Client: The target is small ubiquitin-related modifier 3: MSEEKPKEGVKTENDHINLKVAGQDGSVVQFKIKRHTPLSKLMKAYCERQGLSMRQIRFRFDGQPINETDTPAQLEMEDEDTIDVFQQQTGGVPESSLAGHSF

The starting antibody Fv, with heavy (HC) and light (LC) chains each numbered sequentially, is: VH: QVQLVQSGAEVKKPGASVKVSCKGSGYNIEDYIMHWVRQAPGQRLEWIGEIFAKYNTLKYNQKFKGRVTLTVDISASTAYMELSSLRSEDTAVYYCAREDLKKNDQIWGQGTLVTVSS VL: DVVMTQSPLSLPVTPGEPASISCRSSQSLLNSNGNTKLNWYLQKPGQSPQLLIYGVSNRVSGVPDRFSGSGSGTDFTLKISRVEAEDVGVYYCMQSQLSPPTFGQGTKVEIK

Predicted complex (target, then binder):
């Protein structure tokens, strides 16, 4: 017995992928995000959770910088793909979060 | 006022799965990080992972990679931890704990004993 | 994983006397950004753990000032200036500087 196919034109809301964000501390944060949502949302959420400044880090996918308006769909990201976080090289002392977020 | 109440003790056979619930009251569950920690009898505490429903973020201890799933049902104000492919060494008390990032304080559930035996 | 080693593992104390618990990490927890994510917990008999100290030396609201934390790098200390009967239980240090967060084996404080 074959499975019933959805009717043509029915729009599904299941358009999320799981992305991993790998930090230099060895941590991996998983994000569940829609393919068409700007990655700036992920980057802001990551910084808030980790107590980091956007000015002090950079996000890369496949070695390439991620721009704030890029989406997972635009970068052809697939489920379980990894985004890497690197310390931004500046000319001075890196700014740190003084609030500290910990378990 | 703020409370985390966990589901009752469970007895499981090796290879089964267990799903522990953690119901929060007195606050909005999606606004806080929920951690899961276990303690085997006579052993140190072991961090399992965390979920932050506000941003749909997860962190897992790689020791449990592929065996643990954390979820939150916002409408039920309940967090869940599911551990699959159970082994005898998974026998432990499992705790949920809420982290308040602003106040740097924590609220812990009462713990759930999971016993895995043949 | 970062291994956290506590000493002593058992600490009988006389009420009113000081107590000191050592915690050593297998890797440096030094952070060029200033903050070290090192916590202390108390698990009283039959209870869930409770956070006492976060960020090496910061007391959680409501924790008595007889508790103090100190240290840097790999060596950390929790001190209780005058032990009271309510202080009995198992004390754990925990680091969350490096993933995964890891706990020490515990120090059982009891009245002798």
């Amino acid at each position: 017995m074959s499975e019933e196919k959805p009717k043509e034109g029915v729009k599904t809301e299941n358009d999320h992928i799981n992305l991993k964000v790998a930090g230099q501390d060895g941590s991996v944060v998983q994000f569940k995000i829609k393919r068409h949502t700007p990655l700036s949302k992920l980057m802001k959420a990551y910084c808030e959770r980790q107590g980091l400044s956007m000015r002090q880090i950079r996000f890369r996918f496949d070695g390439q910088p991620i721009n704030e308006t890029d989406t997972p769909a635009q970068l052809e990201m697939e489920d379980e793909d990894t985004i890497d976080v690197f310390q931004q090289q500046t000319g001075g002392v890196p700014e740190s979060s003084l609030a500290g977020h910990s378990f | 006022q703020v409370q985390l109440v966990q589901s009752g003790a469970e007895v499981k056979k090796p290879g089964a799965s267990v799903k522990v619930s953690c119901k929060g009251s007195g606050y909005n569950i999606e606004d806080y990080i929920m951690h899961w920690v276990r303690q085997a009898p006579g052993q140190r505490l072991e961090w399992i992972g965390e979920i932050f429903a506000k941003y749909n973020t997860l962190k897992y201890n790689q020791k449990f990679k592929g065996r643990v799933t954390l979820t939150v049902d916002i409408s039920a104000s309940t967090a869940y931890m599911e551990l699959s492919s159970l082994r005898s060494e998974d026998t432990a008390v499992y705790y949920c704990a809420r982290e308040d990032l602003k106040k740097n304080d924590q609220i812990w559930g009462q713990g759930t004993l999971v016993t895995v035996s043949s | 994983d970062v291994v956290m080693t506590q000493s002593p593992l058992s600490l009988p104390v006389t009420p009113g006397e000081p107590a000191s618990i050592s915690c050593r990490s297998s890797q440096s927890l030094l952070n060029s950004n200033g903050n070290t994510k090192l916590n202390w917990y108390l698990q009283k008999p039959g209870q869930s753990p409770q956070l006492l100290i976060y960020g090496v030396s910061n007391r959680v609201s409501g924790v008595p000032d007889r508790f103090s934390g100190s240290g840097s790098g790999t060596d950390f200390t929790l001190k209780i200036s005058r032990v009271e009967a309510e202080d009995v239980g198992v004390y754990y240090c925990m680091q969350s500087q490096l993933s995964p967060p890891t706990f020490g084996q515990g120090t059982k404080v009891e009245i002798k």

Consultant: Every structure and effect here is a computed prediction, with no laboratory measurement behind it.

Client: The first candidate is HC p.His35Thr + p.Ala97Val. Both original residues rest against target Phe103. Would this hurt how the antibody sticks?

Consultant: Yes, it's predicted to hurt. No reliable binding arrangement emerges, so the new contacts are unknown. Branched side chains may distort the pocket around Phe103, though neither substitution can be blamed individually.

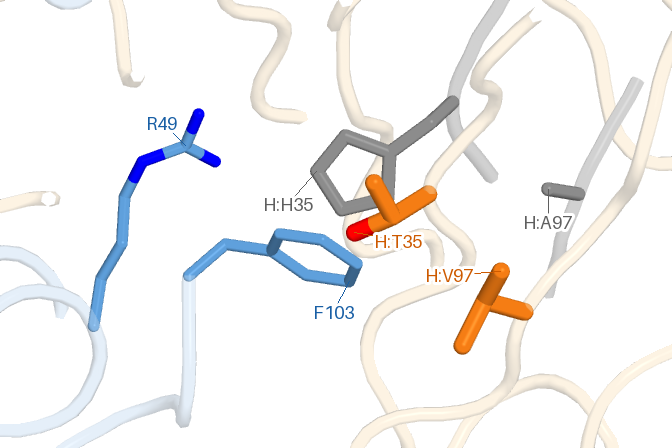
HC p.His35Thr + p.Ala97Val near target Arg49 and Phe103, with old side chains gray, new ones orange and target residues blue. The close-ups each come from a single predicted structure, whose polar contacts are dashed; the text counts only contacts that most of the models share.

Client: In HC p.Lys54His + LC p.Lys37His, HC Lys54 has no steady partner, while LC Lys37 grazes target Gln50 and His101. Is the pair favourable or unfavourable?

Consultant: Neither; it looks neutral in the prediction, so the parent stays. HC His54 also lacks a partner. LC His37 lies against target His101 and hydrogen-bonds to its backbone, but HC Ala97 loses touch with target Phe103, so gains and losses may cancel.

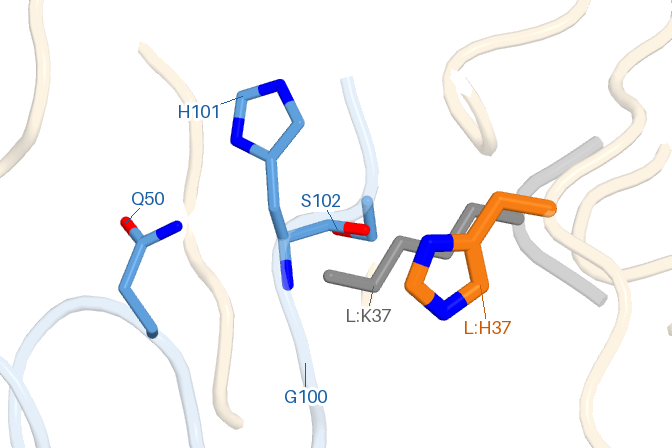
LC p.Lys37His beside target Gln50 and His101.

Client: HC His35 meets target Phe103, and LC Asn33 skims target Pro94 through Ser96. Does HC p.His35Ile + LC p.Asn33His strengthen binding?

Consultant: No, predicted binding gets weaker, and the antibody cannot be placed with confidence. This second setback involving HC His35 suggests that its flat ring suits Phe103, although both candidates carry another substitution.

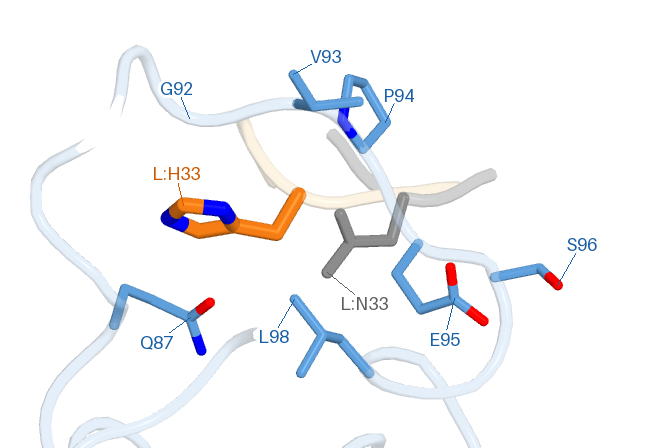
LC p.Asn33His near target Pro94, Glu95 and Ser96.

Client: HC Leu101 sits against target His101. What does HC p.Leu101Lys do to binding?

Consultant: It weakens predicted binding, leaving no dependable picture of the complex. Leucine probably offers the histidine ring a nonpolar surface that a flexible, charged lysine replaces poorly.

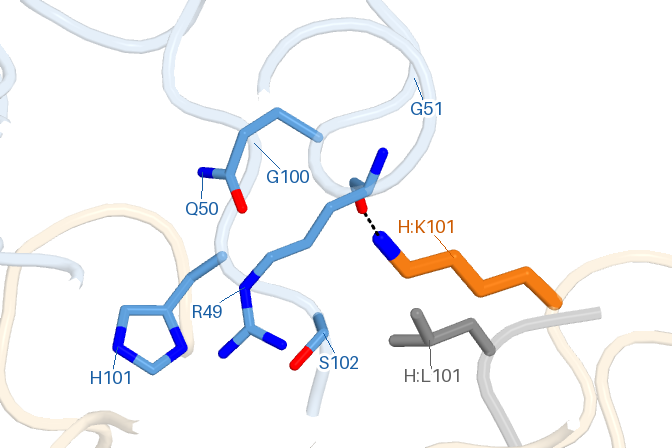
HC p.Leu101Lys near target Arg49, Gln50 and His101.

Client: HC Thr57, in the second heavy-chain binding loop, touches target Val29 and Phe31. Should HC p.Thr57Ala be considered a downgrade from the parent?

Consultant: No, a large predicted upgrade, and it becomes the parent. Ala57 keeps only the Phe31 contact. Its neighbours, HC Asn56 and Leu58, pair backbone to backbone with a target strand, and a small methyl group plausibly lets that pairing settle without crowding.

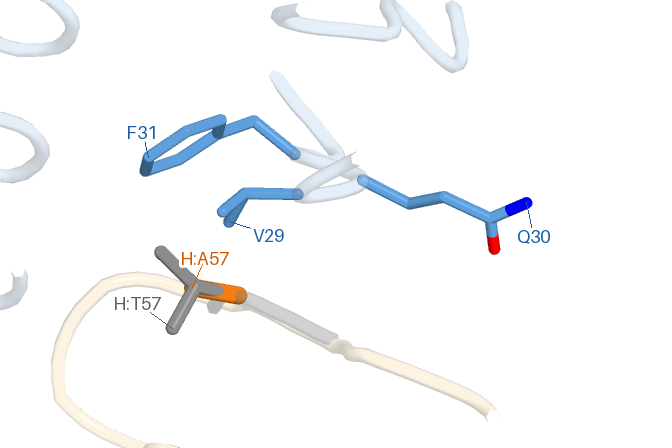
HC p.Thr57Ala beside target Val29, Gln30 and Phe31.

Client: With HC Ala57 resting on target Phe31, would HC p.Ala57Val hurt binding?

Consultant: Yes, it's predicted to hurt badly. Val57 reaches target Phe31 and Ile33, but the antibody shifts, and HC Asn56 and Leu58 lose their backbone hydrogen bonds to target Lys32 and Gln30. Valine and threonine both branch close to the backbone, so their poorer showing suggests there is little room here.

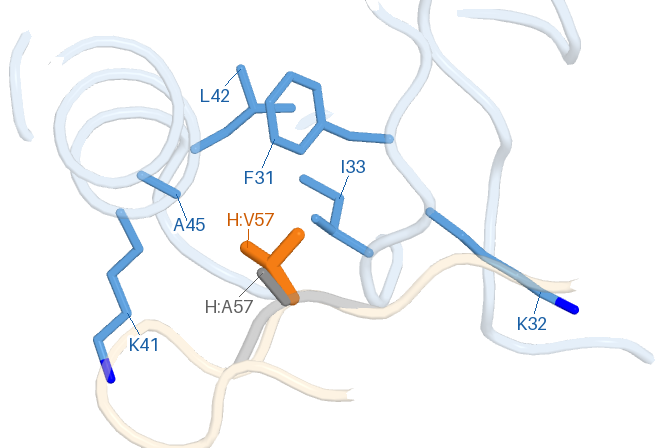
HC p.Ala57Val near target Phe31 and Ile33, with the parent overlaid on the candidate's pose.

Client: HC His35 and Gln106 both contact target Phe103, and Gln106 hydrogen-bonds to target Ser102. Is HC p.His35Tyr + p.Gln106Val favourable or unfavourable?

Consultant: Strongly unfavourable, by prediction, with no trustworthy geometry to inspect. Tyrosine may crowd the Phe103 pocket, while valine's side chain cannot supply glutamine's hydrogen bond. Either could account for the loss.

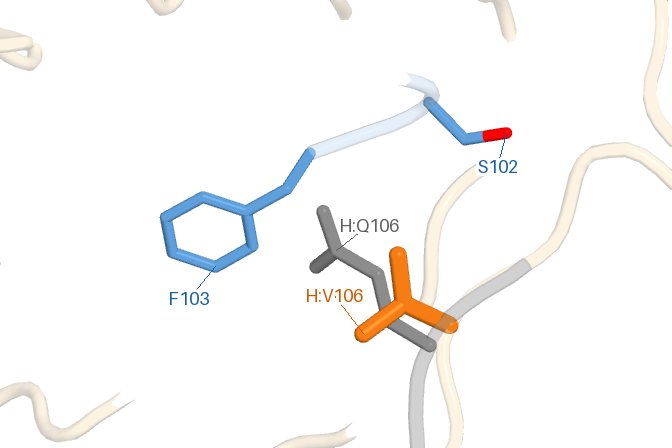
HC p.Gln106Val beside target Ser102 and Phe103.

Client: HC Tyr55 lies on target Ala45 and Glu48, hydrogen-bonding to the latter, and HC Asn104 touches target Gly100. Does HC p.Tyr55Asn + p.Asn104Ser strengthen binding?

Consultant: Yes, it strengthens modelled binding, and both substitutions carry forward. Asn55 contacts Ala45 in the target helix and bonds to its backbone, while Ser104 hydrogen-bonds to target Ser102. HC Lys54 gains a salt bridge to target Glu48, though HC Asn56 releases target Lys32. Smaller side chains may let the loops reseat, but this pair alone cannot show which matters.

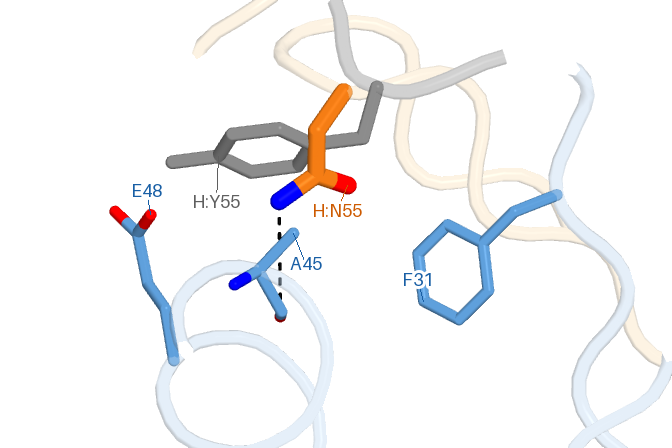
HC p.Tyr55Asn near target Phe31, Ala45 and Glu48.

Client: HC Glu99 leans on target Phe103, and LC Asn35 just reaches target Glu95. What does HC p.Glu99Asn + LC p.Asn35Gln do?

Consultant: It sharply weakens predicted binding, and the antibody's placement becomes uncertain. Losing glutamate's reach and negative charge is a plausible cause, since it is the more engaged residue, but the LC substitution may contribute.

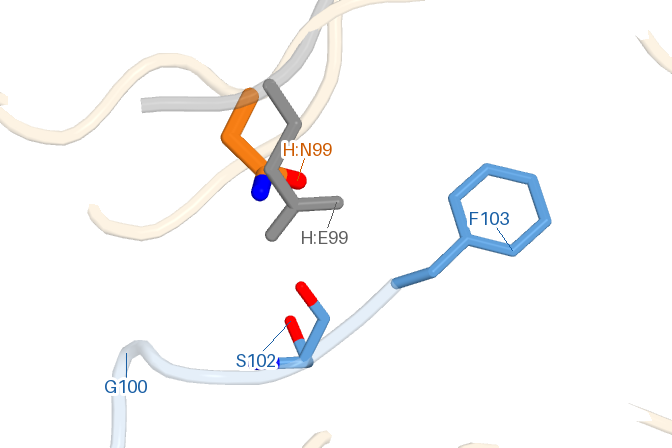
HC p.Glu99Asn near target Ser102 and Phe103, with the candidate overlaid on the parent's pose.

Client: HC Ser104 hydrogen-bonds to target Ser102. Is the reversion HC p.Ser104Asn a downgrade?

Consultant: Yes, a large predicted downgrade. Asn104 still touches Ser102 but without that bond, and LC Asn39 loses its bond to the backbone of target Phe103. This isolates serine's value in the current parent: its short hydroxyl-bearing side chain probably fits beside the target's tail better than a longer amide.

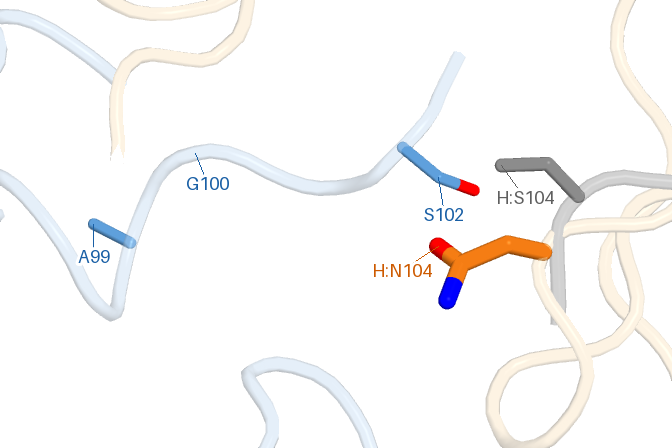
HC p.Ser104Asn beside target Ala99, Gly100 and Ser102.

Client: HC Phe52 covers target Glu48 and Arg49, while LC Met94 touches target Phe103. Would HC p.Phe52Glu + LC p.Met94Trp hurt?

Consultant: Yes, it's expected to hurt. Glu52 forms a salt bridge with Arg49, but the one between HC Lys54 and target Glu48 disappears. Trp94 meets Phe103, which loses contact with HC Val37 and Trp47. The new charge pair may not repay the lost aromatic surface, or tryptophan may crowd the pocket.

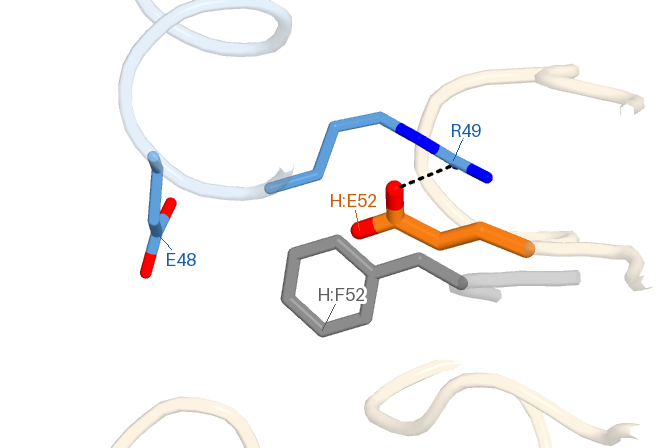
HC p.Phe52Glu beside target Glu48 and Arg49.

Client: HC Ser104 bonds to target Ser102, and LC Gln97 brushes target Asp25. Is HC p.Ser104Asn + LC p.Gln97Thr favourable or unfavourable?

Consultant: Unfavourable in the prediction. Thr97 remains at the fringe of Asp25, and Asn104 makes only glancing contact with target Gly100 through Ser102. Given its effect alone, the asparagine is the likelier cause.

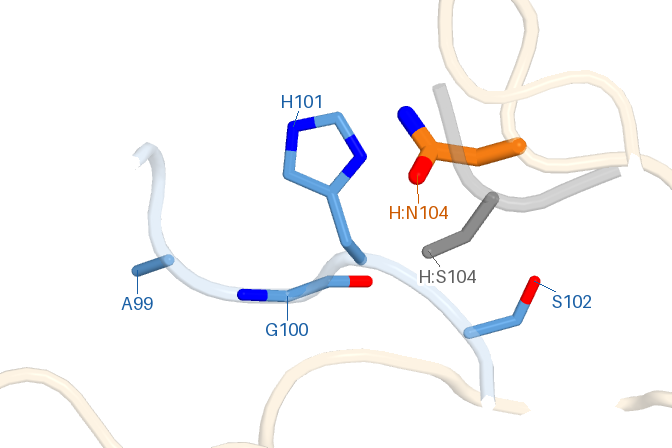
HC p.Ser104Asn near target Gly100, His101 and Ser102.

Client: LC Asn58 has no consistent target contact, and LC Ser96 lightly touches target Ser102 and Phe103. Does LC p.Asn58Gly + p.Ser96Arg strengthen binding?

Consultant: No, computed binding gets much weaker, and no convincing complex emerges. A long, charged arginine may not fit beside Phe103, although glycine could also loosen its own loop.

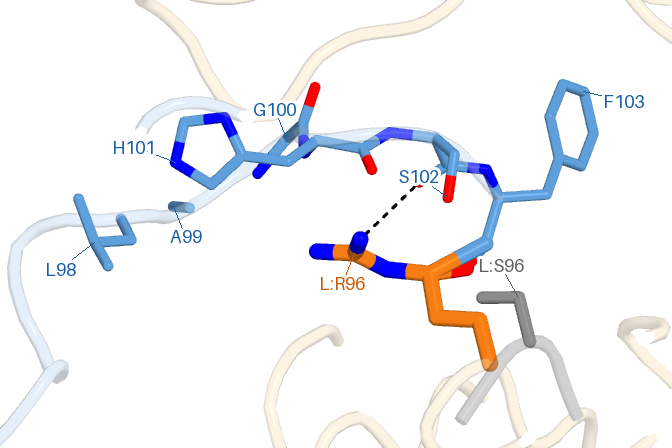
LC p.Ser96Arg near target Leu98 through Phe103.

Client: HC Lys102 grazes target Gly100. LC Ser99 shares a backbone hydrogen bond with target Asp25 and nestles against Gly26 and Ser27. What does HC p.Lys102Asn + LC p.Ser99Thr do?

Consultant: It greatly weakens predicted binding, with the contacts too uncertain to describe. Threonine's extra methyl could obstruct the close backbone approach to Asp25, but its effect cannot be separated from losing the lysine.

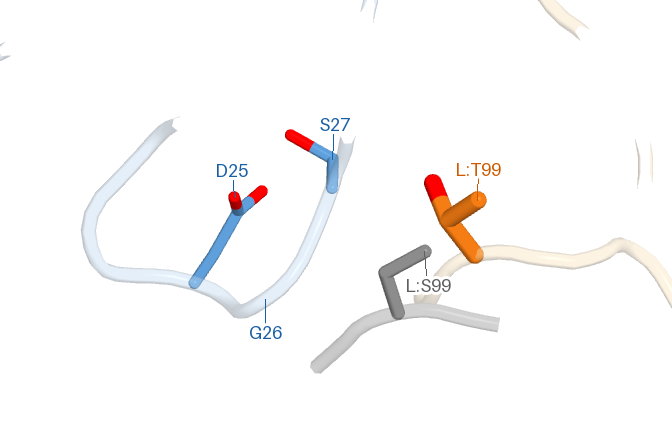
LC p.Ser99Thr beside target Asp25, Gly26 and Ser27.

Client: HC Phe52 lies across target Glu48 and Arg49, and HC Asn55 touches target Ala45 and bonds to its backbone. Should HC p.Phe52Trp + p.Asn55Tyr count as a downgrade?

Consultant: No, a predicted upgrade, and this becomes the parent. Trp52 covers the same two residues, and the restored Tyr55 rests on Ala45. HC Asn56 regains its backbone bond with target Lys32, and HC Glu99 gains a salt bridge to Arg49, while HC Lys54 loses its bridge to Glu48. Broader rings may cover the helix better, though neither substitution earns the credit alone.

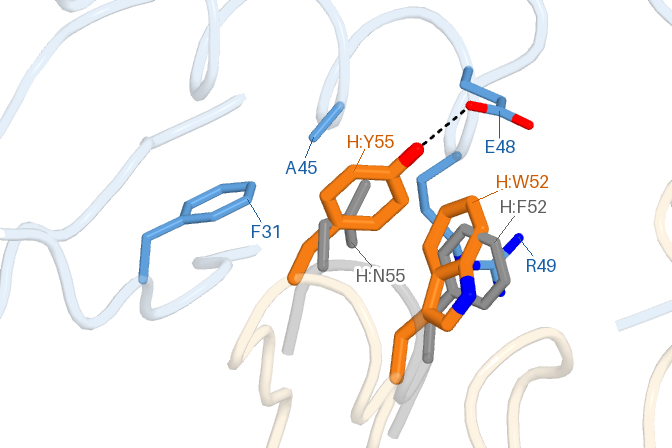
HC p.Phe52Trp + p.Asn55Tyr near target Ala45, Glu48 and Arg49.

Client: HC Ile33 contacts target Arg49, and HC Ser104 now sits against target Gly100. Would HC p.Ile33Pro + p.Ser104Asp hurt?

Consultant: Yes, it's predicted to hurt severely. Pro33 still meets Arg49, but Asp104 has no lasting contact, and HC Gln106 loses its bond to the backbone of target Ser102. Like asparagine, aspartate may fit this spot less well than serine; proline could also strain its loop.

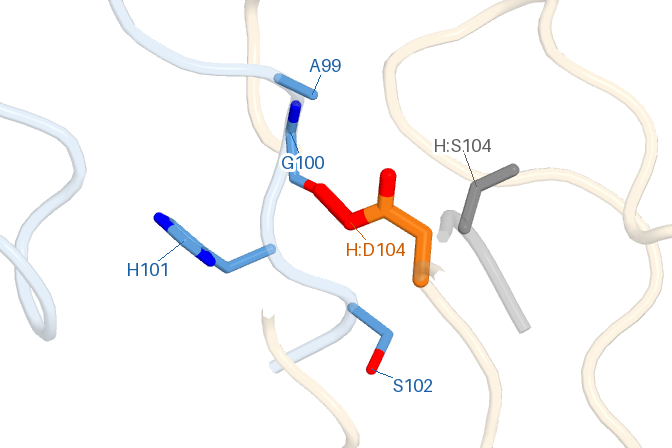
HC p.Ser104Asp near target Ala99 through Ser102.

Client: LC Lys37 skims target His101 and Phe103, while LC Ser99 bonds to target Asp25 and touches Gly26 and Ser27. Is LC p.Lys37His + p.Ser99Gln favourable or unfavourable?

Consultant: Unfavourable, as modelled. His37 contacts target Leu98, and Gln99 stays against Gly26 and Ser27 but loses the backbone bond to Asp25. Since the histidine appears earlier in a neutral pair, suspicion falls on glutamine's bulk, without proof.

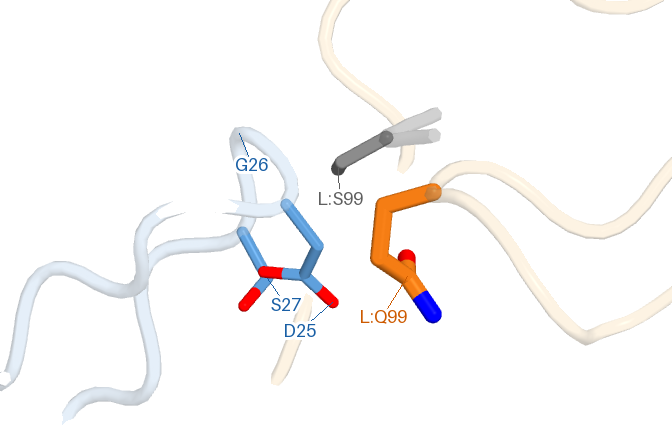
LC p.Ser99Gln beside target Asp25, Gly26 and Ser27.

Client: Which design comes out best overall?

Consultant: The one carrying HC p.Phe52Trp + p.Thr57Ala + p.Asn104Ser. It is predicted to bind far better than the start, with moderate confidence in its interface. Its sequence is: VH: QVQLVQSGAEVKKPGASVKVSCKGSGYNIEDYIMHWVRQAPGQRLEWIGEIWAKYNALKYNQKFKGRVTLTVDISASTAYMELSSLRSEDTAVYYCAREDLKKSDQIWGQGTLVTVSS VL: DVVMTQSPLSLPVTPGEPASISCRSSQSLLNSNGNTKLNWYLQKPGQSPQLLIYGVSNRVSGVPDRFSGSGSGTDFTLKISRVEAEDVGVYYCMQSQLSPPTFGQGTKVEIK

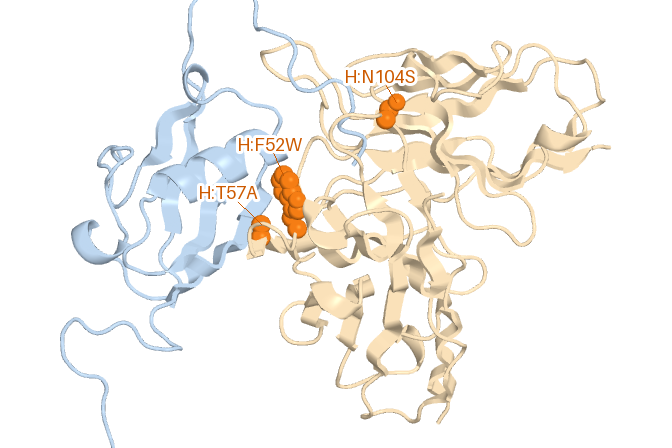
The whole final complex, with the target pale blue, the binder pale orange and side chains differing from the start as orange spheres.

Client: So what does this target want from a binder?

Consultant: The predictions favour small side chains where the antibody approaches closely. The clearest cases are alanine at HC 57, beside the backbone pairing with target Gln30 and Lys32, and serine at HC 104, beside the target's tail. Serine at LC 99, against target Asp25, probably follows the same rule.

On the target helix, they favour aromatic cover from HC Trp52 and Tyr55, with acidic HC Glu50 and Glu99 pairing with target Arg49. At the tail, they favour nonpolar HC Leu101 against target His101, hydrogen bonds from HC Gln106 to target Ser102, and an intact pocket for target Phe103 lined by HC His35, Trp47 and Gln106 and LC Met94.

They argue against branching at HC 57, asparagine at HC 104 and lysine at HC 101. Less certainly, because the evidence comes from paired substitutions, they discourage reshaping the Phe103 pocket or enlarging LC 99.